Side-chain preferences of a minibinder for a fatty-acid binding protein domain

The target is a protein from jawed vertebrates (Gnathostomata) that contains a cytosolic fatty-acid binding protein domain. The site considered here is a short helix and the loops beside it.

Target sequence, which may be one domain of the protein: MAPPDFSGTWNMVSNENFDRYMQSLGIDLITRNLAKLIKPQKIIEQSGDSFVIRTLSSLRNYRVQFTLGQEFDEDTKGLDNRKCKTLVTLDNGHLICVQKGEKKNRGWKHWINGDDLHLELSCEDQVCKQVYRRVQEAC

Starting minibinder, 92 residues: SRRRRYRRRLRRARRRLRRLRREFRAGGGDYEEFEEVQKEVVATAVEAMKAEELPEEEVIELLMRAAAAQGNPPESIEILLEIIDVLEERLQ

A model of the two together, with the target as the first chain:
Amino acid sequence: MAPPDFSGTWNMVSNENFDRYMQSLGIDLITRNLAKLIKPQKIIEQSGDSFVIRTLSSLRNYRVQFTLGQEFDEDTKGLDNRKCKTLVTLDNGHLICVQKGEKKNRGWKHWINGDDLHLELSCEDQVCKQVYRRVQEAC
Amino acid sequence: SRRRRYRRRLRRARRRLRRLRREFRAGGGDYEEFEEVQKEVVATAVEAMKAEELPEEEVIELLMRAAAAQGNPPESIEILLEIIDVLEERLQ
Repeated sequence: MAPPDFSGTWNMVSNENFDRYMQSLGIDLITRNLAKLIKPQKIIEQSGDSFVIRTLSSLRNYRVQFTLGQEFDEDTKGLDNRKCKTLVTLDNGHLICVQKGEKKNRGWKHWINGDDLHLELSCEDQVCKQVYRRVQEAC
Repeated sequence: SRRRRYRRRLRRARRRLRRLRREFRAGGGDYEEFEEVQKEVVATAVEAMKAEELPEEEVIELLMRAAAAQGNPPESIEILLEIIDVLEERLQ
């Protein structure tokens, strides 16, 4: 079975429990309320097992680069400002990420269902659920 | 009206912030009340921008500045007062 193609530009459609997820990371009240106004765009570039994921918004841009199965040092500067040992694997069409560091149960999952990119963000007892829609190329 | 309700909340918050500013300048100040008023200003700003379709860019920039200044209540209070000024002008 061929792996899913995550490549593309994706616009946020929904964002559930983002405030509590951000709070579990220690993100301040003002930033949390401001972030609730923002609908970021996600750009994913996939080549084999190598990924670059950019999350773009007027508030912040964040970029992560990884190869499946290869643990890397992640610096969440500009988000919650932590250092993590991060590992991403593919399991049954899902990108599964574990971010080891100060926060327990921290990670995320990405998967595709039709034209929707689903993202679950976890930290401690909080799970944030986001959905993004693939941007169709304009003529 | 909805606009009048937002303006009343902002006016109340302005009075609280001016009092807190004096208290912090005098070496005192109630950090818990400051956090409550900060929360009220931010909540009102977000609600008003969504409900009244106000231009978001100036208020977003000020909110980003307020977030950066949170460790310094006197500085944060000045920025919050500026947010209130901008919102009240737009809600007239």

On the target, the helix contributes Leu29, Ile30, Thr31, Asn33, Leu34, Lys36 and Leu37, while Asp28, Ile38 and Ser58 lie in loops. All structures and effects on binding are computed estimates that have not been checked by experiment. Each candidate is made from the running best, initially the starting design, and compared with it.

Candidate 1 combines K50F in the binder's second helix, I60M in its third and Q70Y in the following loop. The starting design cannot be placed reliably on the target, so the original contacts are unknown. The result is a predicted loss. The candidate's placement is also uncertain, and no single edit can be blamed.

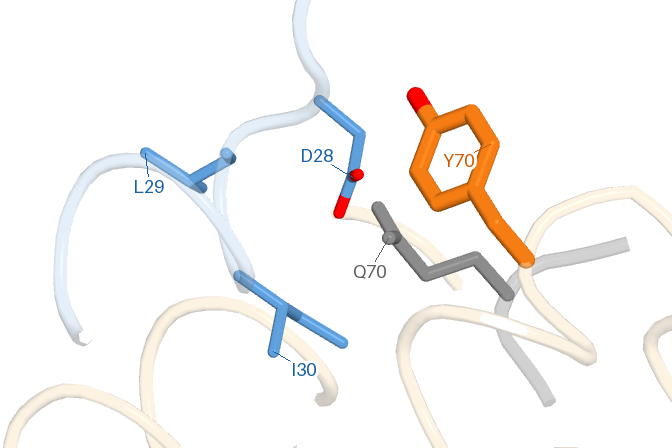
Q70Y is shown with target Asp28, Leu29 and Ile30, with the old side chain in gray, the new one in orange and target residues in blue. Throughout, dashed lines are the polar contacts of just the one model drawn; the text goes by what most predictions agree on, which may be fewer bonds.

Candidate 2 makes A67I, enlarging a third-helix alanine whose partners are unknown. It is predicted to bind more weakly. No dependable binding arrangement emerges to explain why.

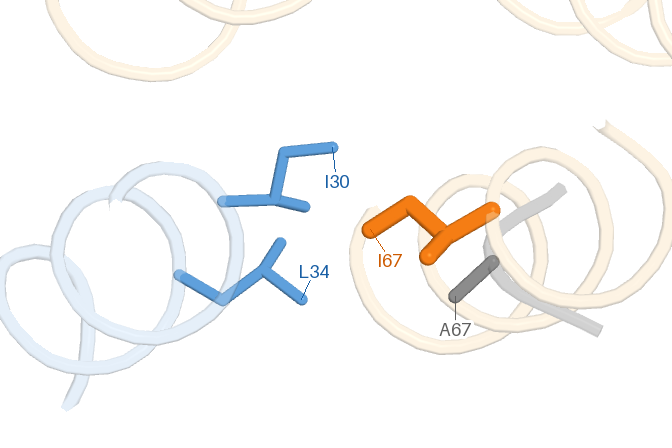
A67I is shown with target Ile30 and Leu34, with the old binder laid onto the new pose.

Candidate 3 carries Q70E, at a loop glutamine with no assignable contacts. A predicted loss follows. The edit adds negative charge, but its surroundings remain unresolved.

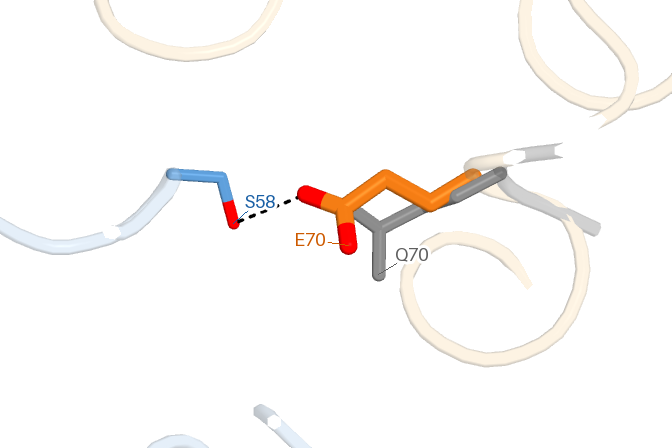
Q70E appears with target Ser58, with the old binder superimposed on the new pose.

Candidate 4 places one edit in each of the first three helices, A13L, E35A and I60M, all at residues without established partners. Binding is predicted to weaken. The model is again too uncertain to supply a reason.

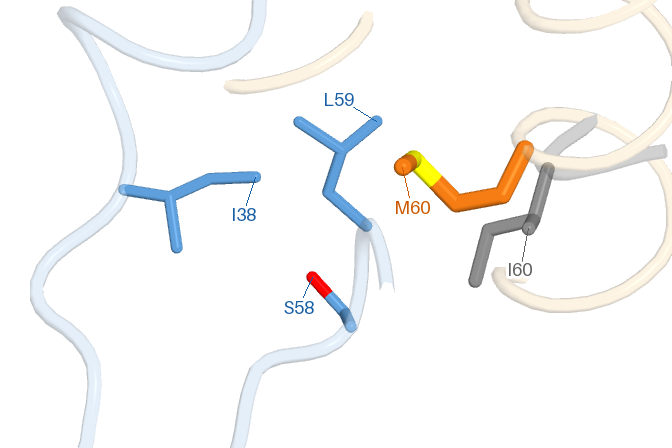
I60M is shown with target Ile38, Ser58 and Leu59, with the old binder overlaid on the new pose.

Candidate 5 introduces A66Y at another third-helix alanine of unknown contacts. This gives a predicted loss. The new ring cannot be located reliably against the target, and the starting design remains the running best.

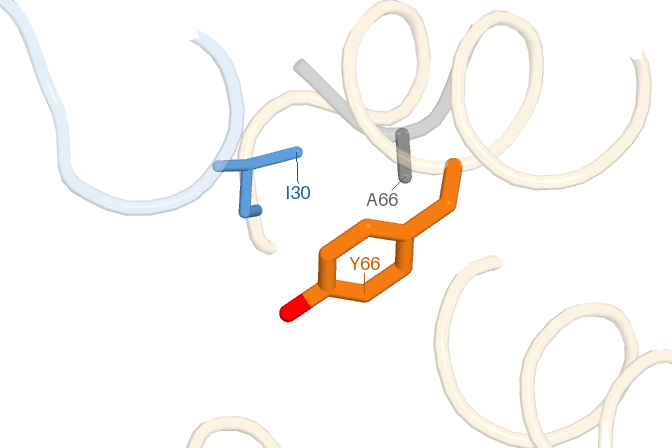
A66Y is drawn with target Ile30.

Candidate 6 makes L63F, replacing a third-helix leucine whose contacts are likewise undefined. The predicted gain is large. The binder now has a credible pose, with its Phe63 against target Ile30 and Leu34. The broad ring plausibly covers enough of these nonpolar side chains to settle the interface. This candidate becomes the running best.

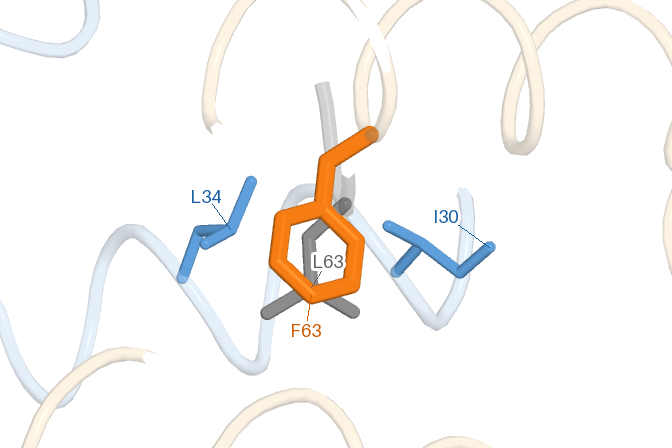
L63F is shown with target Ile30 and Leu34.

Candidate 7 combines V42L in the second helix with A66L and A67I in the third. Beforehand, binder Val42 meets target Asn33 and Leu34, while Ala66 grazes target Ile30 and Ala67 rests on it. The candidate is predicted to bind more tightly, and all three edits are carried forward. Leu42 now contacts target Leu29, Ile30 and Asn33, Leu66 meets Ile30, and Ile67 reaches Ile30 and Thr31.

The pose also shifts. Binder Val46 and Met49 gain contact with target Asn33 and Leu37, respectively, and binder Lys50 forms a hydrogen bond to the backbone of target Lys36. Binder Glu35 leaves target Leu29, while target Ser58 loses its hydrogen bond with binder Glu56 and its contact with binder Ile60. Fuller burial of Ile30 probably helps, although the three edits cannot be credited separately.

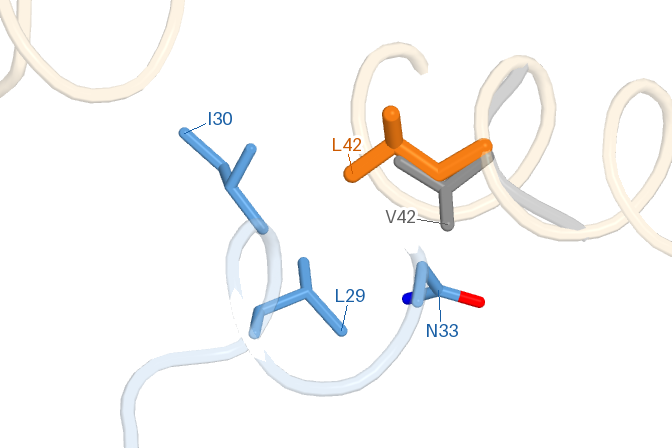
V42L appears with target Leu29, Ile30 and Asn33, with the old binder laid onto the new pose.

Candidate 8 is the reversion F63L, removing a ring that now lies across target Asn33, Leu34 and Leu37. Predicted binding is essentially unchanged. Leu63 keeps only the Leu34 contact, which suggests that the enlarged interface depends less on the ring than the earlier one does. The running best retains Phe63.

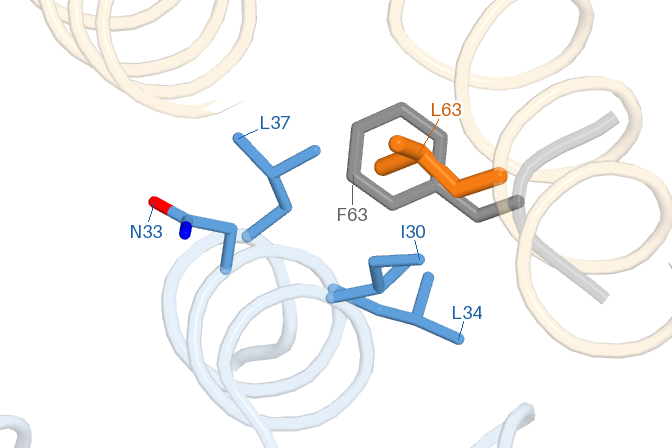
F63L is shown with target Ile30, Asn33, Leu34 and Leu37.

Candidate 9 joins V46L and I60V to F63L. In the running best, Val46 touches target Asn33 and Leu37, Ile60 touches Leu34 and Ile38, and Phe63 spans Asn33, Leu34 and Leu37. The outcome is a large predicted loss. Leu46 keeps the same partners, Val60 meets Leu34 and Leu37, Leu63 holds only Leu34, and binder Lys50 loses its hydrogen bond. Since F63L alone is tolerated, the other edits probably disturb the fit, by themselves or together with it.

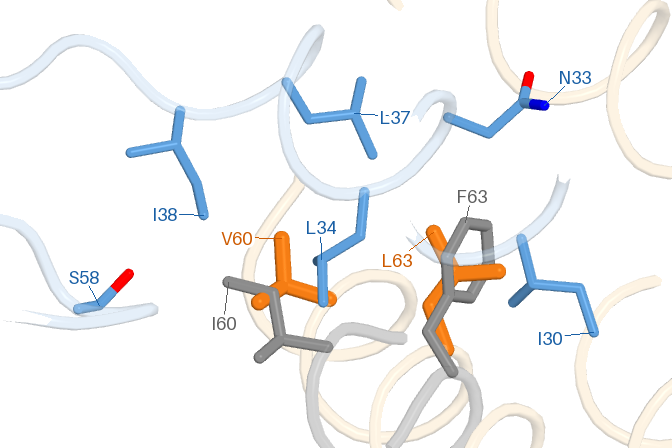
F63L and I60V are drawn with target Ile30, Asn33, Leu34, Leu37, Ile38 and Ser58.

Candidate 10 makes M49I in the second helix, where methionine rests against target Leu37. It yields a predicted gain and becomes the running best. Ile49 keeps that contact, and binder Ile60 now reaches Leu37 as well. The branched, less flexible isoleucine may allow a snugger fit around this target leucine.

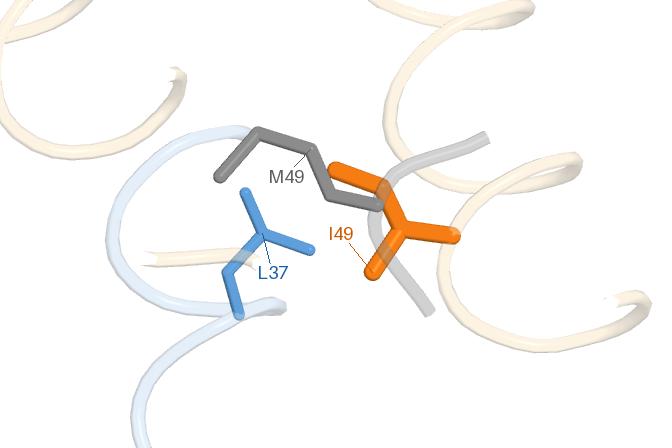
M49I is shown with target Leu37.

Candidate 11 carries Q70V, at a loop glutamine that hydrogen-bonds to target Asp28 and leans on Ile30. The prediction is about level, and the edit is not kept. Valine lacks the hydrogen bond and only brushes Ile30, so the glutamine's contacts seem to offer little net benefit, perhaps because water competes for the polar groups.

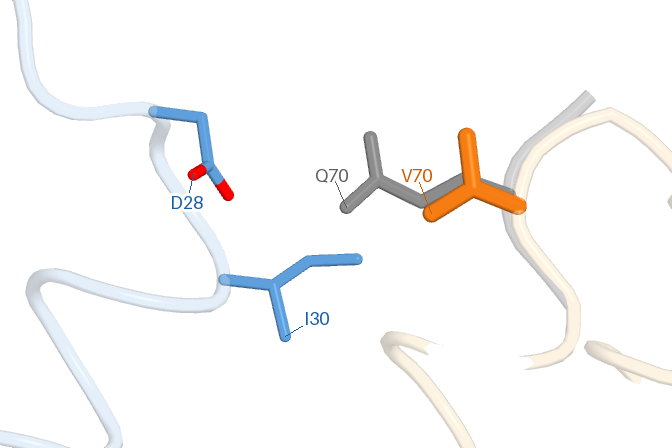
Q70V appears with target Asp28 and Ile30.

Candidate 12 introduces Q38F in the second helix, where glutamine contacts target Ile30. It is predicted to bind much more weakly. Phe38 touches both Leu29 and Ile30, but binder Gln70 no longer rests on Ile30. The ring may crowd an already well-covered residue, though the contacts hardly explain the size of the loss.

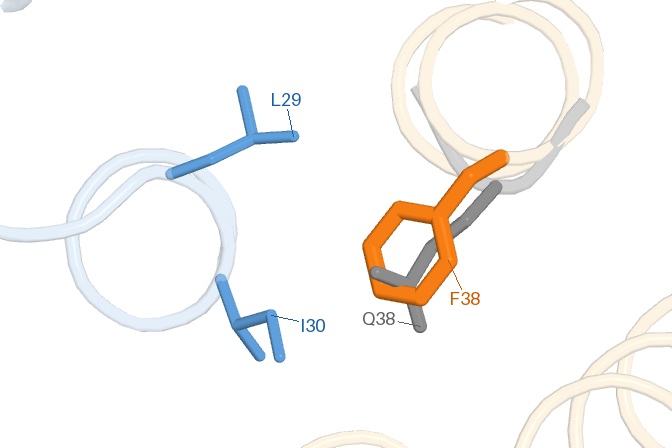
Q38F is drawn with target Leu29 and Ile30.

Candidate 13 makes K39W at the neighboring lysine, which lies against target Leu29. A predicted loss results. Tryptophan has the same partner, so the contacts give no clear cause. A bulky, rigid ring may suit this position less well than a flexible chain with a charged tip.

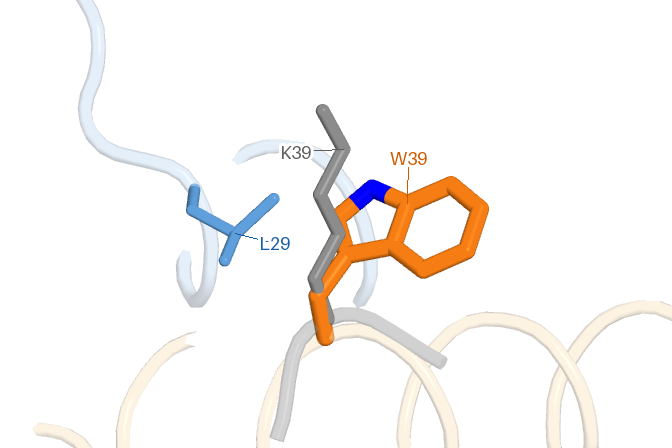
K39W is shown with target Leu29.

Candidate 14 combines E56D, L66Q and Q70E. In the third helix, binder Glu56 skims target Leu37 and Leu66 covers Ile30, while the loop's Gln70 engages target Asp28 and Ile30. Together the edits bring a predicted loss. Asp56 remains marginal, Gln66 still meets Ile30, and Glu70 has no stable partner. A polar amide against Ile30 and repulsion between Glu70 and Asp28 are both plausible causes, but neither is isolated here.

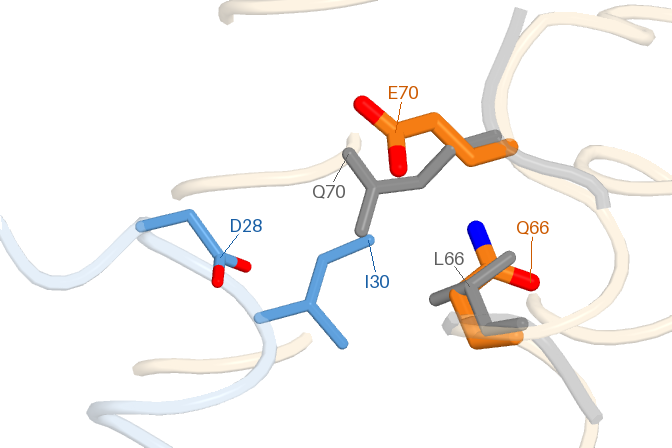
L66Q and Q70E appear with target Asp28 and Ile30.

Candidate 15 carries A43S, at a second-helix alanine in glancing contact with target Asn33. There is no appreciable predicted change, and alanine stays. Serine is just as peripheral, and its hydroxyl apparently finds nothing useful to do.

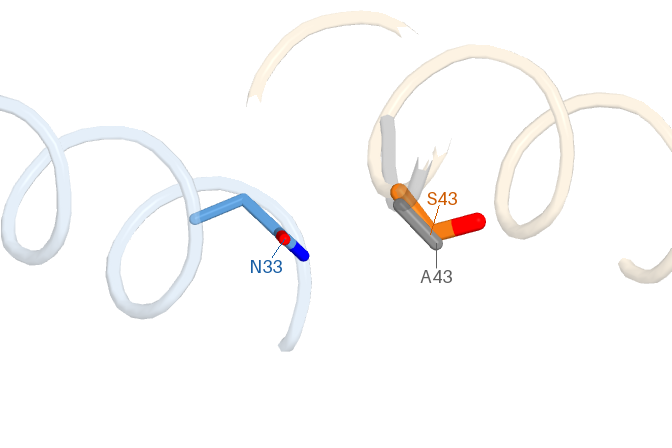
A43S is drawn with target Asn33.

Candidate 16 makes L42P, replacing the leucine that spans target Leu29, Ile30 and Asn33. This design is predicted to bind more weakly. Proline retains only Asn33, giving up both nonpolar partners, and its lack of a backbone amide hydrogen may also unsettle the second helix.

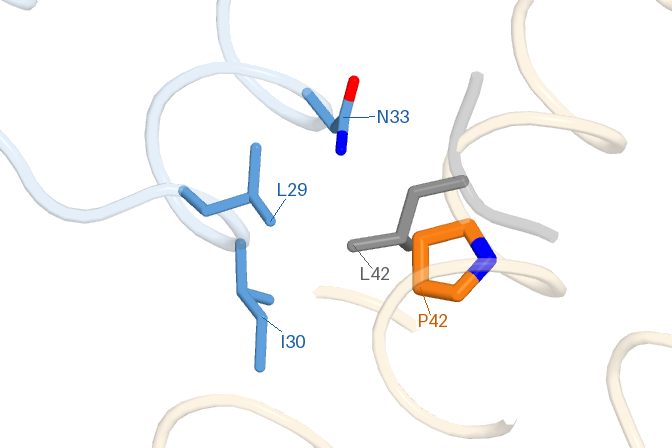
L42P is shown with target Leu29, Ile30 and Asn33.

Candidate 17 introduces K39R at the lysine beside target Leu29. Predicted binding stays much the same, and the edit is not adopted. Arginine preserves that contact, although binder Ile60 loses touch with target Ile38. Taken with K39W, this suggests that a long, flexible, positively charged side chain suits the position.

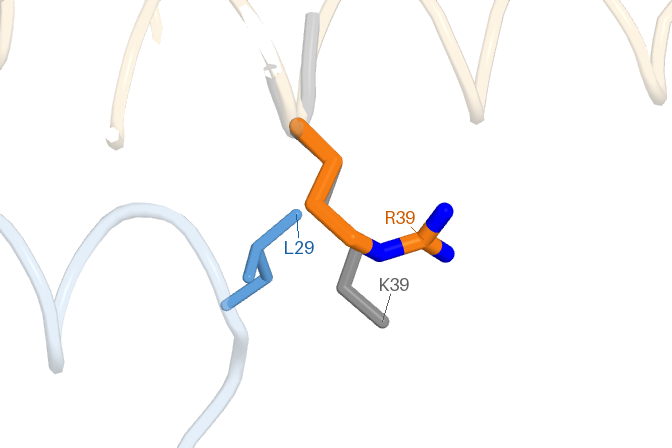
K39R appears with target Leu29.

The best design overall is candidate 10, which carries V42L, M49I, L63F, A66L and A67I. Its interface is modeled with confidence, and it is predicted to bind far more tightly than the starting design.

Final sequence: SRRRRYRRRLRRARRRLRRLRREFRAGGGDYEEFEEVQKEVLATAVEAIKAEELPEEEVIELFMRLIAAQGNPPESIEILLEIIDVLEERLQ

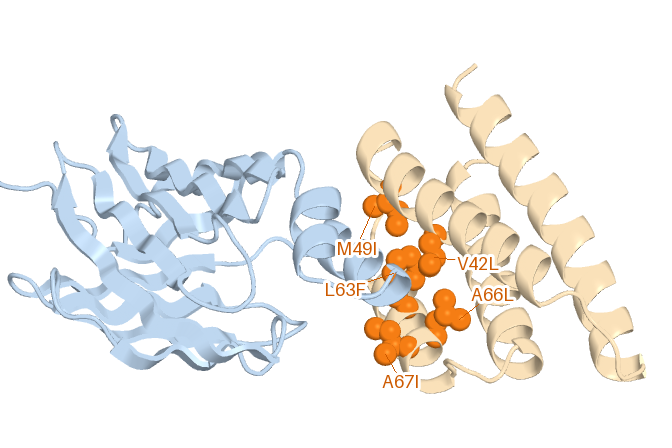
The final complex is shown with the target in pale blue, the binder in pale orange and the side chains that differ from the start as orange spheres.

The predictions favor a binder that lays two helices along the target's largely nonpolar helix. At one end, binder Leu42, Leu66 and Ile67, introduced together, surround target Ile30 with aliphatic side chains. At the other, binder Val46, Ile49, Ile60 and Phe63 cover the patch around target Leu34 and Leu37. Isoleucine is preferred to methionine at position 49. Phenylalanine at 63 matters greatly in the starting background, although leucine serves about as well once positions 42, 66 and 67 are enlarged.

Around this core, the favored binder keeps glutamine at 38, lysine or arginine at 39, and a lysine at 50 that reaches the target backbone. It accepts alanine or serine at 43 and glutamine or valine at 70. The predictions argue against bulky rings at 38 and 39, proline at 42, the combination of V46L, I60V and F63L, and glutamate at 70, and more tentatively against a polar side chain at 66.